Engineer: The target is an arsenite methyltransferase from the Patescibacteria group, and the binder is a 73-residue minibinder.

The target sequence is: MFGLKENDIVADLGAGTGFYSIPAGALVPRGKIYAVELQKDFLATIKSKVKEAHLGNVEVIWGNVEKIGGTKIGDSVADAVISSNILFQVEDKENFILEIKRILKPKGRVLLVDWSLSSIMGATAVIPKNKAREMFEKKGFIVEREINAGDHHYGMILIKS

The starting binder is: MTLEQIKKFVDEFLKEYPDSPDELEDIISKLVVFDKAKSLTEEERKELLEKFNITFSKSDGEWSALYKPKPKQ

The predicted pose of the binder on its target:
Amino acid sequence: MFGLKENDIVADLGAGTGFYSIPAGALVPRGKIYAVELQKDFLATIKSKVKEAHLGNVEVIWGNVEKIGGTKIGDSVADAVISSNILFQVEDKENFILEIKRILKPKGRVLLVDWSLSSIMGATAVIPKNKAREMFEKKGFIVEREINAGDHHYGMILIKS
Amino acid sequence: MTLEQIKKFVDEFLKEYPDSPDELEDIISKLVVFDKAKSLTEEERKELLEKFNITFSKSDGEWSALYKPKPKQ
Repeated sequence: MFGLKENDIVADLGAGTGFYSIPAGALVPRGKIYAVELQKDFLATIKSKVKEAHLGNVEVIWGNVEKIGGTKIGDSVADAVISSNILFQVEDKENFILEIKRILKPKGRVLLVDWSLSSIMGATAVIPKNKAREMFEKKGFIVEREINAGDHHYGMILIKS
Repeated sequence: MTLEQIKKFVDEFLKEYPDSPDELEDIISKLVVFDKAKSLTEEERKELLEKFNITFSKSDGEWSALYKPKPKQ
């Protein structure tokens, strides 16, 4: 998982059912995971998985990733942010990216995974890879590299410059 | 997405990720919530529950959805 160090602080924005948060918690035993989600059923699912995995370093947050400050995470706290299958559905994408920028440390990284044009989601439902790149670059991010995220998704690692 | 598109999508993802139940749970749950679960009829929600174990709940006028893979037996 994109080069996490054992003491990294990671924010999983739109954490869903914990697919990234739970493995990340195991990878950063001296760090911390903030799993931010707005859907109460998802929050309950993440909490159950954290308990079952005996993870003491995963904090589940009821938050709105589309509002500045809505993650309830402080400025420049996170070493890394995970954005998986959330960019396409947030209404205020500018605020989403600005909230990511706010909580990231300088040189912090973003793992961006989202639906590709080749997915069965259809062109009107996805944010094309190049458009997503432009949105982040406009806010001062630099694309470090693209990653393989399967046949239905694109992935990239971005750095807060 | 229509109901039939949702069913086709779930069927294809179940075939593509047979050994990744946690990933399927995350992908399908997020997709069904995004696809405006409130536009489905009660009968349509019941069909998705019966066929795919997708549960729906309503809180403060908002629908949510959760896909739970069935345990292998």

What is the site like?

Analyst: It is largely loops, including the target's glycine-rich stretch from Gly14 to Phe19, with helices and strands supplying target residues such as Phe42, Lys49 and Trp115. The binder meets it mainly through its second helix, helped by its first helix, a loop and two strands. Every structure and binding effect we discuss is a computed prediction rather than a measurement.

Engineer: Call the best binder at each point the parent sequence. Does mutating its Phe13 to Asn and Ser29 to Val hurt binding?

Analyst: Yes, predicted binding suffers badly. In the parent sequence, Phe13 rests against the target's Trp115 and His152, and Ser29 against its Phe42. This candidate has no reliable placement. Trading an aromatic ring for a small amide may be costly, but either mutation could be responsible.

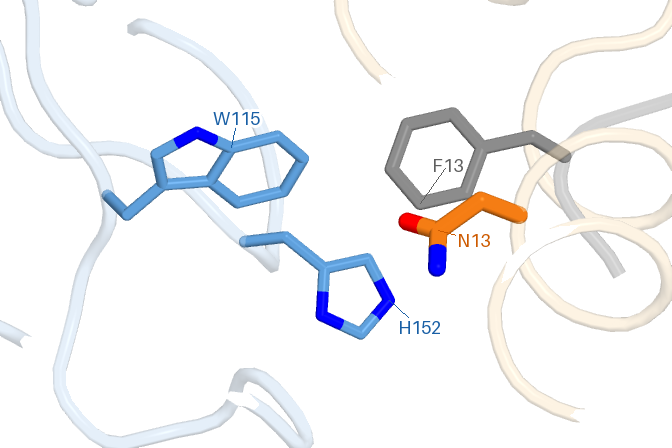
Phe13 to Asn near target Trp115 and His152, with the old side chain gray, the new one orange and target residues blue. In every panel, a dashed line is a polar contact in that particular model; the text counts only contacts that most of the models share.

Engineer: Evaluate Phe9 to Ile with Asp26 to Tyr: better, worse or equivalent?

Analyst: A better binder, by prediction, and the new parent sequence. Asp26 hydrogen-bonds to target Thr17 and touches Phe19. Tyr26 instead lies against the target's Gly16, Phe19 and Tyr20 and hydrogen-bonds to its Ser84, while binder Lys30 gains a bond to the backbone of target Asn85. Ile9 keeps target Ile120 but loses Trp115. Tyrosine's broad ring and polar tip plausibly explain the gain, though the mutations are not separated.

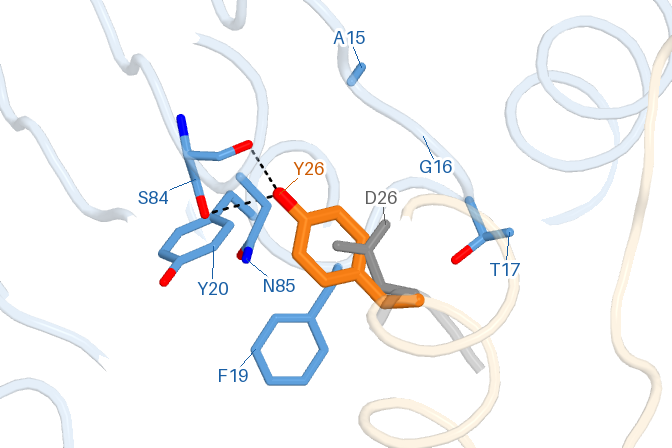
Asp26 to Tyr among target Gly16, Thr17, Phe19, Tyr20 and Ser84.

Engineer: Could Phe34 to Arg boost affinity?

Analyst: No, it is predicted to reduce binding sharply. Phe34, in the loop after the binder's second helix, leans on target Phe88 and Gln89. With arginine, no dependable complex emerges, suggesting that this sequence cannot afford to exchange the ring for a flexible, charged chain.

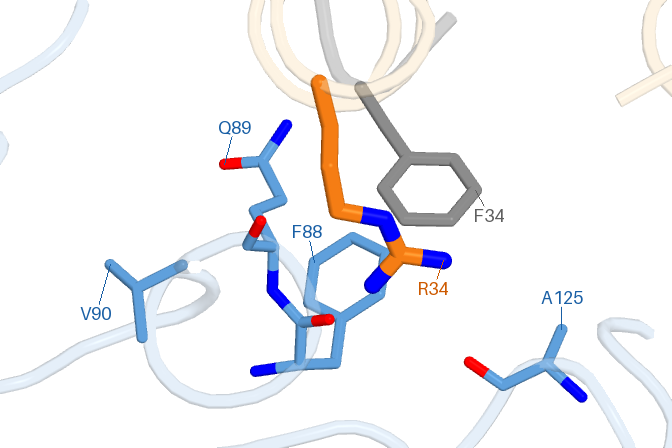
Phe34 to Arg, overlaid on the parent sequence's pose, near target Phe88 and Gln89.

Engineer: With Glu16 to Asn and Lys30 to Asn, would the binder hold on more firmly?

Analyst: No, far less firmly in the prediction, with no settled position. Glu16, on the first helix, hydrogen-bonds to target His152. Lys30, on the second, bonds to the backbone of target Gly14, Ser84 and Asn85. Asparagine is probably too short to replace that lysine, although the other mutation may contribute.

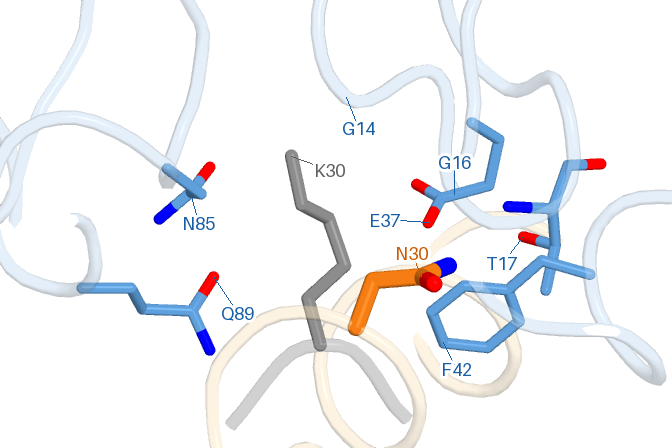
Lys30 to Asn, overlaid on the parent sequence's pose, near target Gly14, Phe42 and Asn85.

Engineer: Does Val33 to Ser with Phe34 to Gly make it bind better?

Analyst: No, computed binding is much worse. Val33 touches target Gln39 and Phe42, and Phe34 covers target Phe88 and Gln89. Shrinking both may strip away too much packing and loosen the binder's loop, but the candidate's placement is too uncertain to show this.

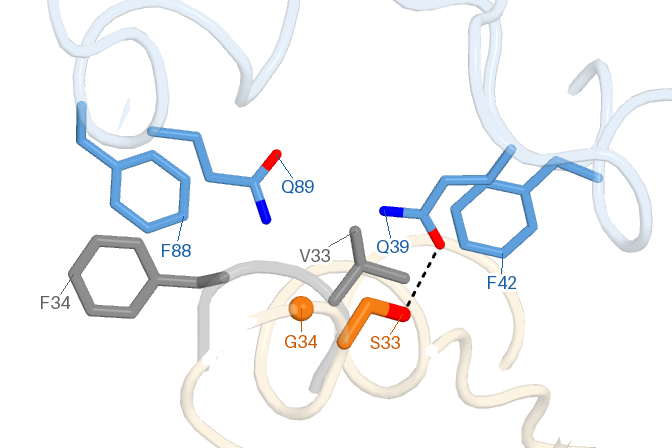
Val33 to Ser and Phe34 to Gly beside target Gln39, Phe42, Phe88 and Gln89.

Engineer: Does the candidate with Tyr26 to Gly and Ser29 to Glu bind more tightly than the parent sequence?

Analyst: No, modelled binding is far weaker, and no trustworthy arrangement appears. Glycine removes the ring and hydroxyl that engage target Phe19, Tyr20 and Ser84, while glutamate puts a charge where serine meets target Phe42. Either could disrupt the second helix's fit.

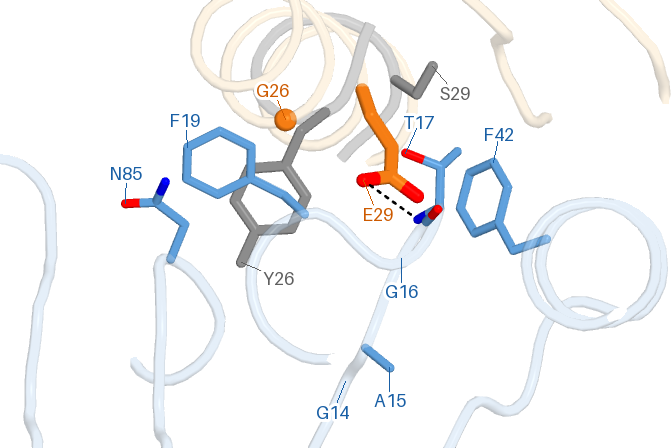
Tyr26 to Gly and Ser29 to Glu near target Gly16, Thr17, Phe19 and Phe42.

Engineer: Do Leu31 to Lys and Phe34 to Tyr hurt binding?

Analyst: Yes, they are predicted to hurt it severely. Leu31, on the second helix, makes a nonpolar contact with target Met121, which a charge may spoil. Tyrosine also adds a hydroxyl to the ring facing target Phe88. Without a credible bound structure, both explanations remain guesses.

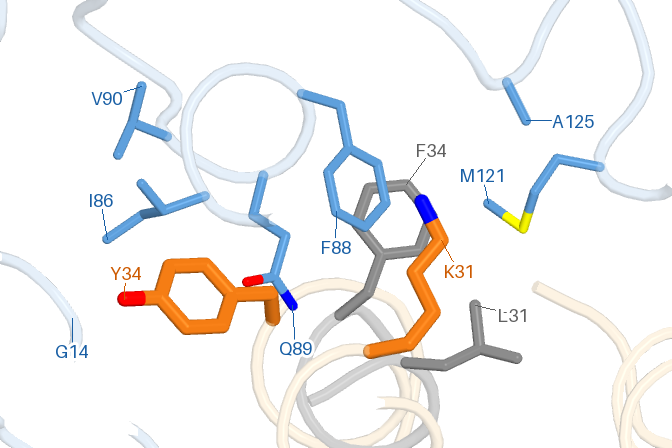
Leu31 to Lys and Phe34 to Tyr, overlaid on the parent sequence's pose, near target Phe88, Gln89 and Met121.

Engineer: How does Ile9 to Val rate: better, worse or equivalent?

Analyst: About equivalent in predicted binding, so Ile9 stays. Both side chains reach target Ile120 from the first helix, suggesting that isoleucine's extra carbon adds little.

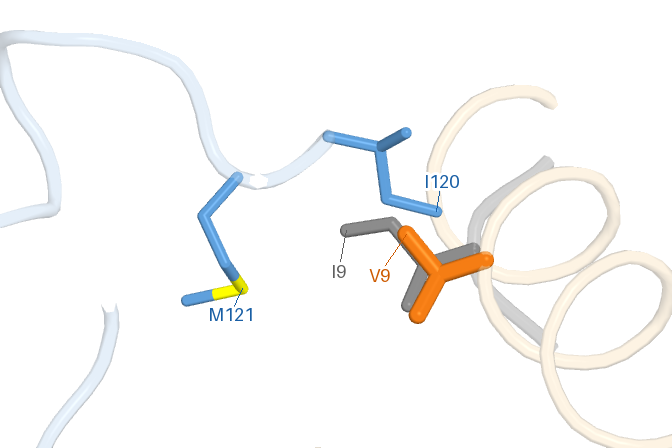
Ile9 to Val beside target Ile120 and Met121.

Engineer: Could Ser29 to Thr strengthen binding?

Analyst: No, it is expected to reduce it. Threonine keeps target Phe42 and adds Thr17, but binder Lys30 loses its packing against target Gly16 and Phe42, and binder Val33 loses target Gln39. The extra methyl group may nudge its neighbors out of place.

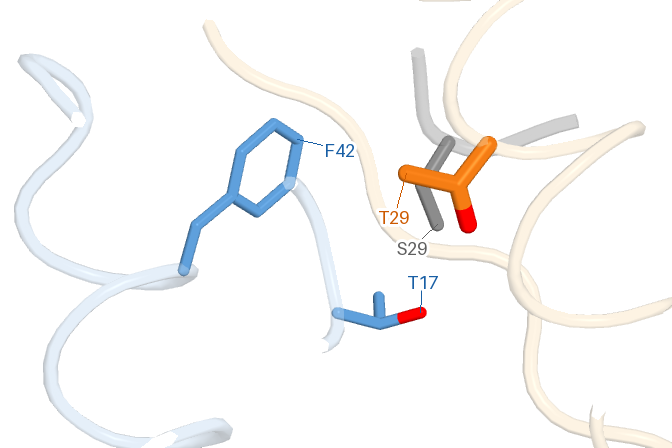
Ser29 to Thr beside target Thr17 and Phe42.

Engineer: Would Val33 to Ser alone give a firmer hold?

Analyst: Yes, the predicted hold is firmer, and this becomes the parent sequence. Serine still touches target Phe42 but gives up Gln39, and binder Phe34 loses target Phe88. Those losses do not explain the gain. The result does suggest that glycine at position 34 is the trouble in the earlier pairing.

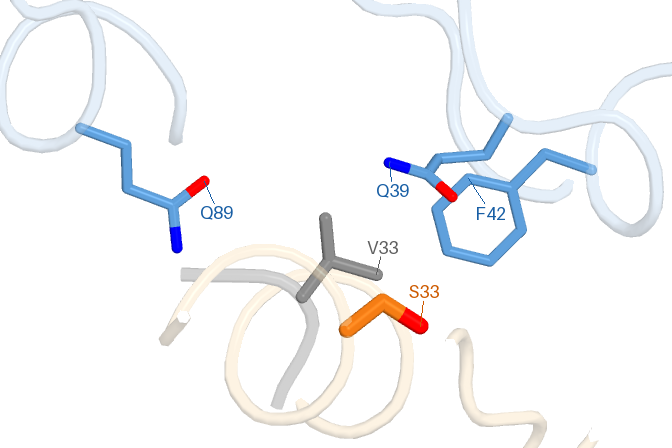
Val33 to Ser near target Gln39, Phe42 and Gln89.

Engineer: Quick question: do Ile9 to Lys and Glu12 to Trp improve binding?

Analyst: No, computed binding stays about the same, and neither is kept. Lys9 only grazes target Ile120, where isoleucine packs. Trp12 retains glutamate's contact with that residue and adds target His152, but binder Phe13 loses the histidine. Gains and losses along the first helix may cancel.

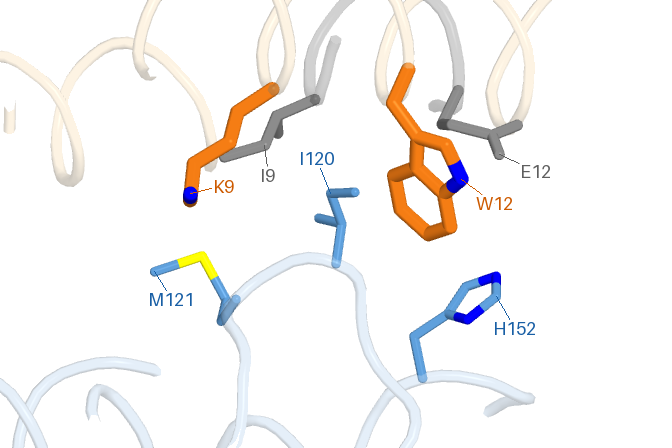
Ile9 to Lys and Glu12 to Trp near target Ile120, Met121 and His152.

Engineer: Does Phe13 to Leu with Phe34 to Arg bind more tightly than the parent sequence?

Analyst: Yes, it is modelled as tighter, and both carry forward. Leu13 keeps target Trp115 while dropping Ile120 and His152, and Arg34 touches target Gln89 as phenylalanine does. The contacts offer no clear reason. Since the same arginine fares so poorly earlier, its effect seems to depend on the binder's Ser33, Leu13 or both.

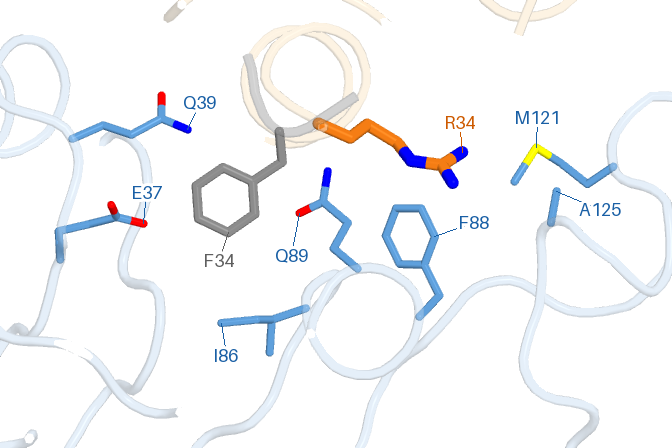
Phe34 to Arg near target Glu37, Phe88 and Gln89.

Engineer: Does Glu25 to Trp hurt binding?

Analyst: Yes, predicted binding falls steeply, leaving no convincing placement. Glu25, on the second helix, rests on target Thr17 and forms a salt bridge with target Lys49. Tryptophan cannot supply that charge pairing, and its bulk may also interfere.

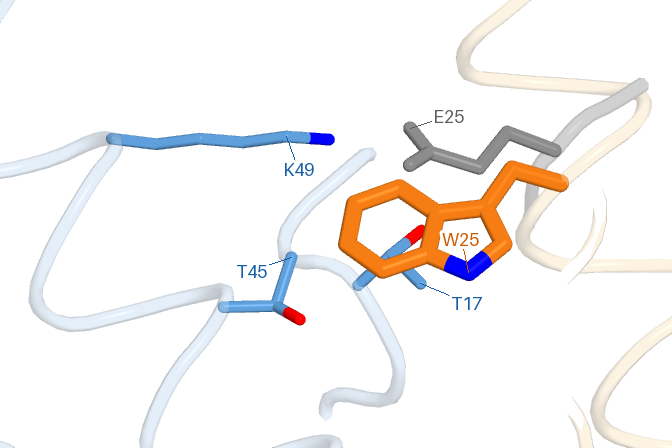
Glu25 to Trp, overlaid on the parent sequence's pose, near target Thr17, Thr45 and Lys49.

Engineer: Evaluate Glu16 to Tyr with Lys30 to His: better, worse or equivalent?

Analyst: Much worse, by prediction, with the bound position unresolved. Glu16 bonds to the backbone of target Asp151, though their like charges sit close. Any relief from removing that repulsion may be outweighed by histidine lacking lysine's reach and dependable charge. The two effects cannot be separated here.

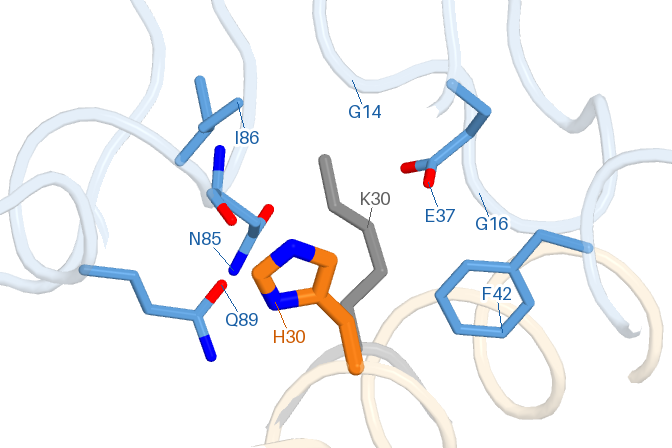
Lys30 to His, overlaid on the parent sequence's pose, near target Gly14, Phe42 and Asn85.

Engineer: Could Glu25 to Ile with Ser64 to Thr boost affinity?

Analyst: No, a large drop is expected. Ile25 still touches target Thr17 but loses the bridge to Lys49. On the second strand, Thr64 keeps target Gln39 but loses serine's hydrogen bond to target Asp41. Binder Lys30 also gains a bridge to target Glu37 while losing its bond to Ser84, so several changes may contribute.

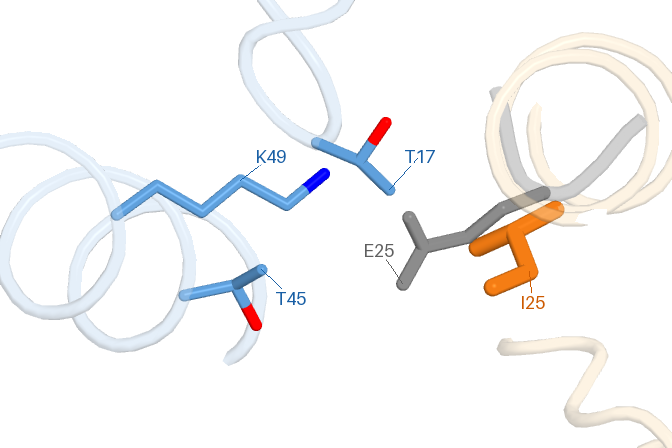
Glu25 to Ile beside target Thr17, Thr45 and Lys49.

Engineer: Would Glu25 to Asp with Ala65 to Ile hold the target more firmly?

Analyst: No, the computed hold is far weaker. Aspartate keeps the charge and the contact with target Thr17, yet loses the bridge to Lys49, probably because it is shorter. Binder position 65 only skims the target either way, but its neighbor Leu66 loses target Phe42, which may also matter.

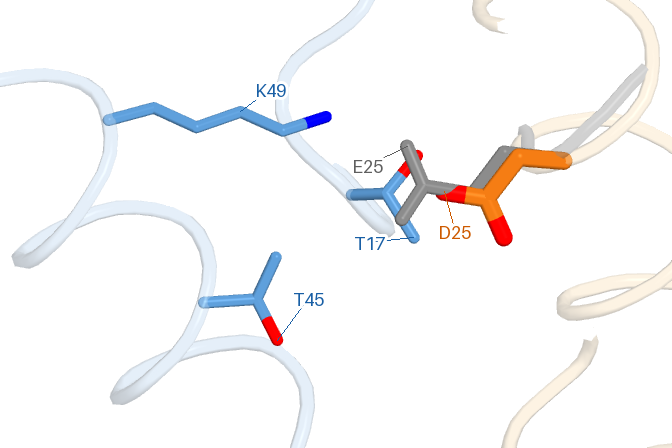
Glu25 to Asp beside target Thr17, Thr45 and Lys49.

Engineer: Do Glu25 to Ala and Ser59 to Glu make it bind better?

Analyst: No, predicted binding is much worse. Alanine hardly reaches target Thr17 and cannot pair with Lys49. Glu59, on the first strand, meets target Lys40 more fully than serine does, apparently without compensating. The missing salt bridge is the common thread at position 25.

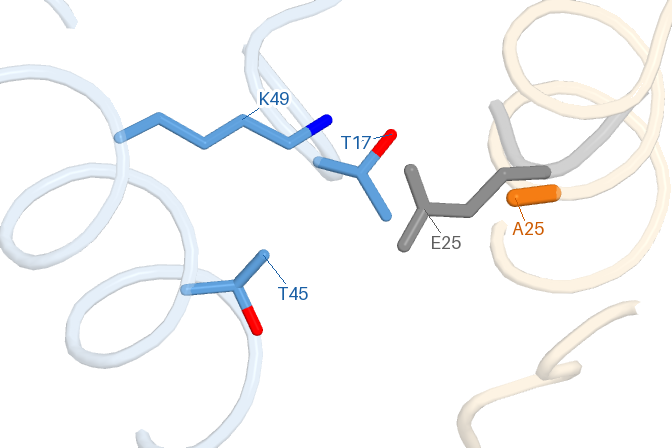
Glu25 to Ala beside target Thr17, Thr45 and Lys49.

Engineer: Against the parent sequence, does Glu23 to Gln with Leu31 to Tyr bind more tightly?

Analyst: Yes, modelled binding is tighter, and both are kept. Gln23 preserves the contact with target Phe19. Where Leu31 now rests only on target Trp115, tyrosine spans the target's Phe88, Trp115 and Met121. Fuller coverage of that nonpolar patch is a plausible cause, though removing glutamate's charge could help too.

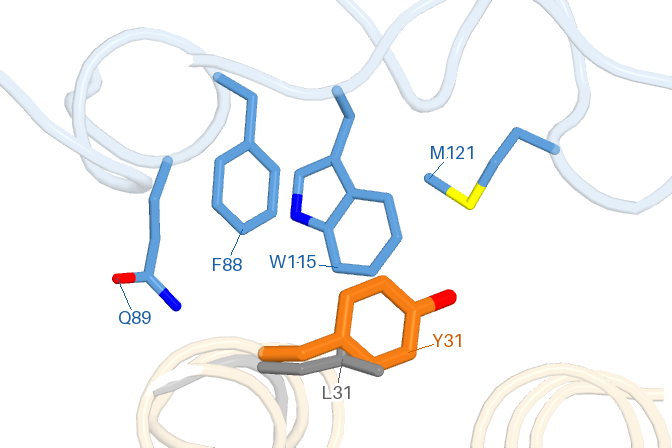
Leu31 to Tyr among target Phe88, Gln89, Trp115 and Met121.

Engineer: Do Lys30 to Arg and Ser33 to Phe hurt binding?

Analyst: Yes, the predicted loss is large. Arginine bridges to target Glu37 and keeps the backbone bond to Asn85, but loses those to Gly14 and Ser84. Phe33 packs against target Gln39, Phe42 and Gln89, replacing a bond from serine's backbone to Gln89. Binder Ile9 also loses target Trp115 and Met121, so the added bulk may shift the whole fit.

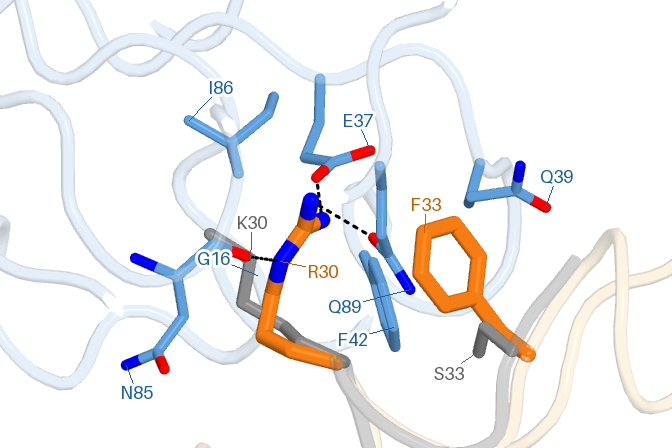
Lys30 to Arg and Ser33 to Phe near target Glu37, Gln39, Phe42, Asn85 and Gln89.

Engineer: Which candidate is best overall?

Analyst: The one carrying Phe9 to Ile, Phe13 to Leu, Glu23 to Gln, Asp26 to Tyr, Leu31 to Tyr, Val33 to Ser and Phe34 to Arg. Its interface is confidently modelled, and its predicted binding is far better than the starting binder's.

Its sequence is: MTLEQIKKIVDELLKEYPDSPDQLEYIISKYVSRDKAKSLTEEERKELLEKFNITFSKSDGEWSALYKPKPKQ

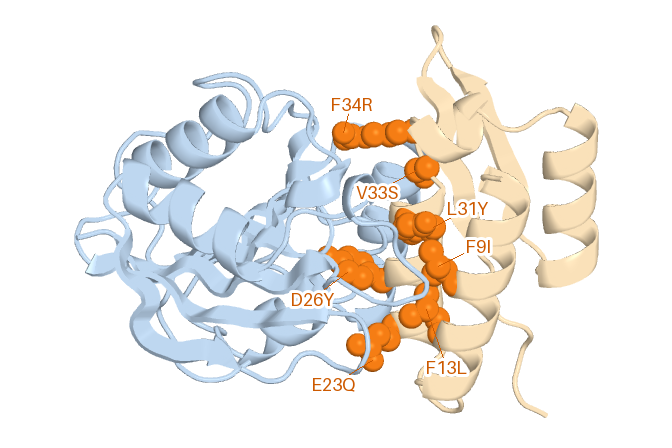
The final complex, with the target pale blue, the binder pale orange and side chains that differ from the start as orange spheres.

Engineer: What does this target want from a binder?

Analyst: The predictions favor a second helix combining well-placed polar groups with aromatic packing. That means glutamate at 25 to reach target Lys49, tyrosine at 26 to cover the glycine-rich loop and bond to target Ser84, and lysine at 30 for the backbone of target Gly14, Ser84 and Asn85. Tyrosine at 31 suits the target's Phe88, Trp115 and Met121. Several of these preferences rest on paired mutations.

Around that core, they favor small serines at binder positions 29 and 33, aliphatic residues at 9 and 13 facing target Trp115, and a retained hydrogen bond from Ser64 to target Asp41. Position 9 is fairly tolerant. Arg34 pairs with target Glu66 in the final model, but its value depends on the rest of the binder.

They disfavor enlarging position 29, emptying position 34, and replacing Glu25 or Lys30. Even candidates that preserve those two charges fare poorly, so length and shape appear to matter alongside charge.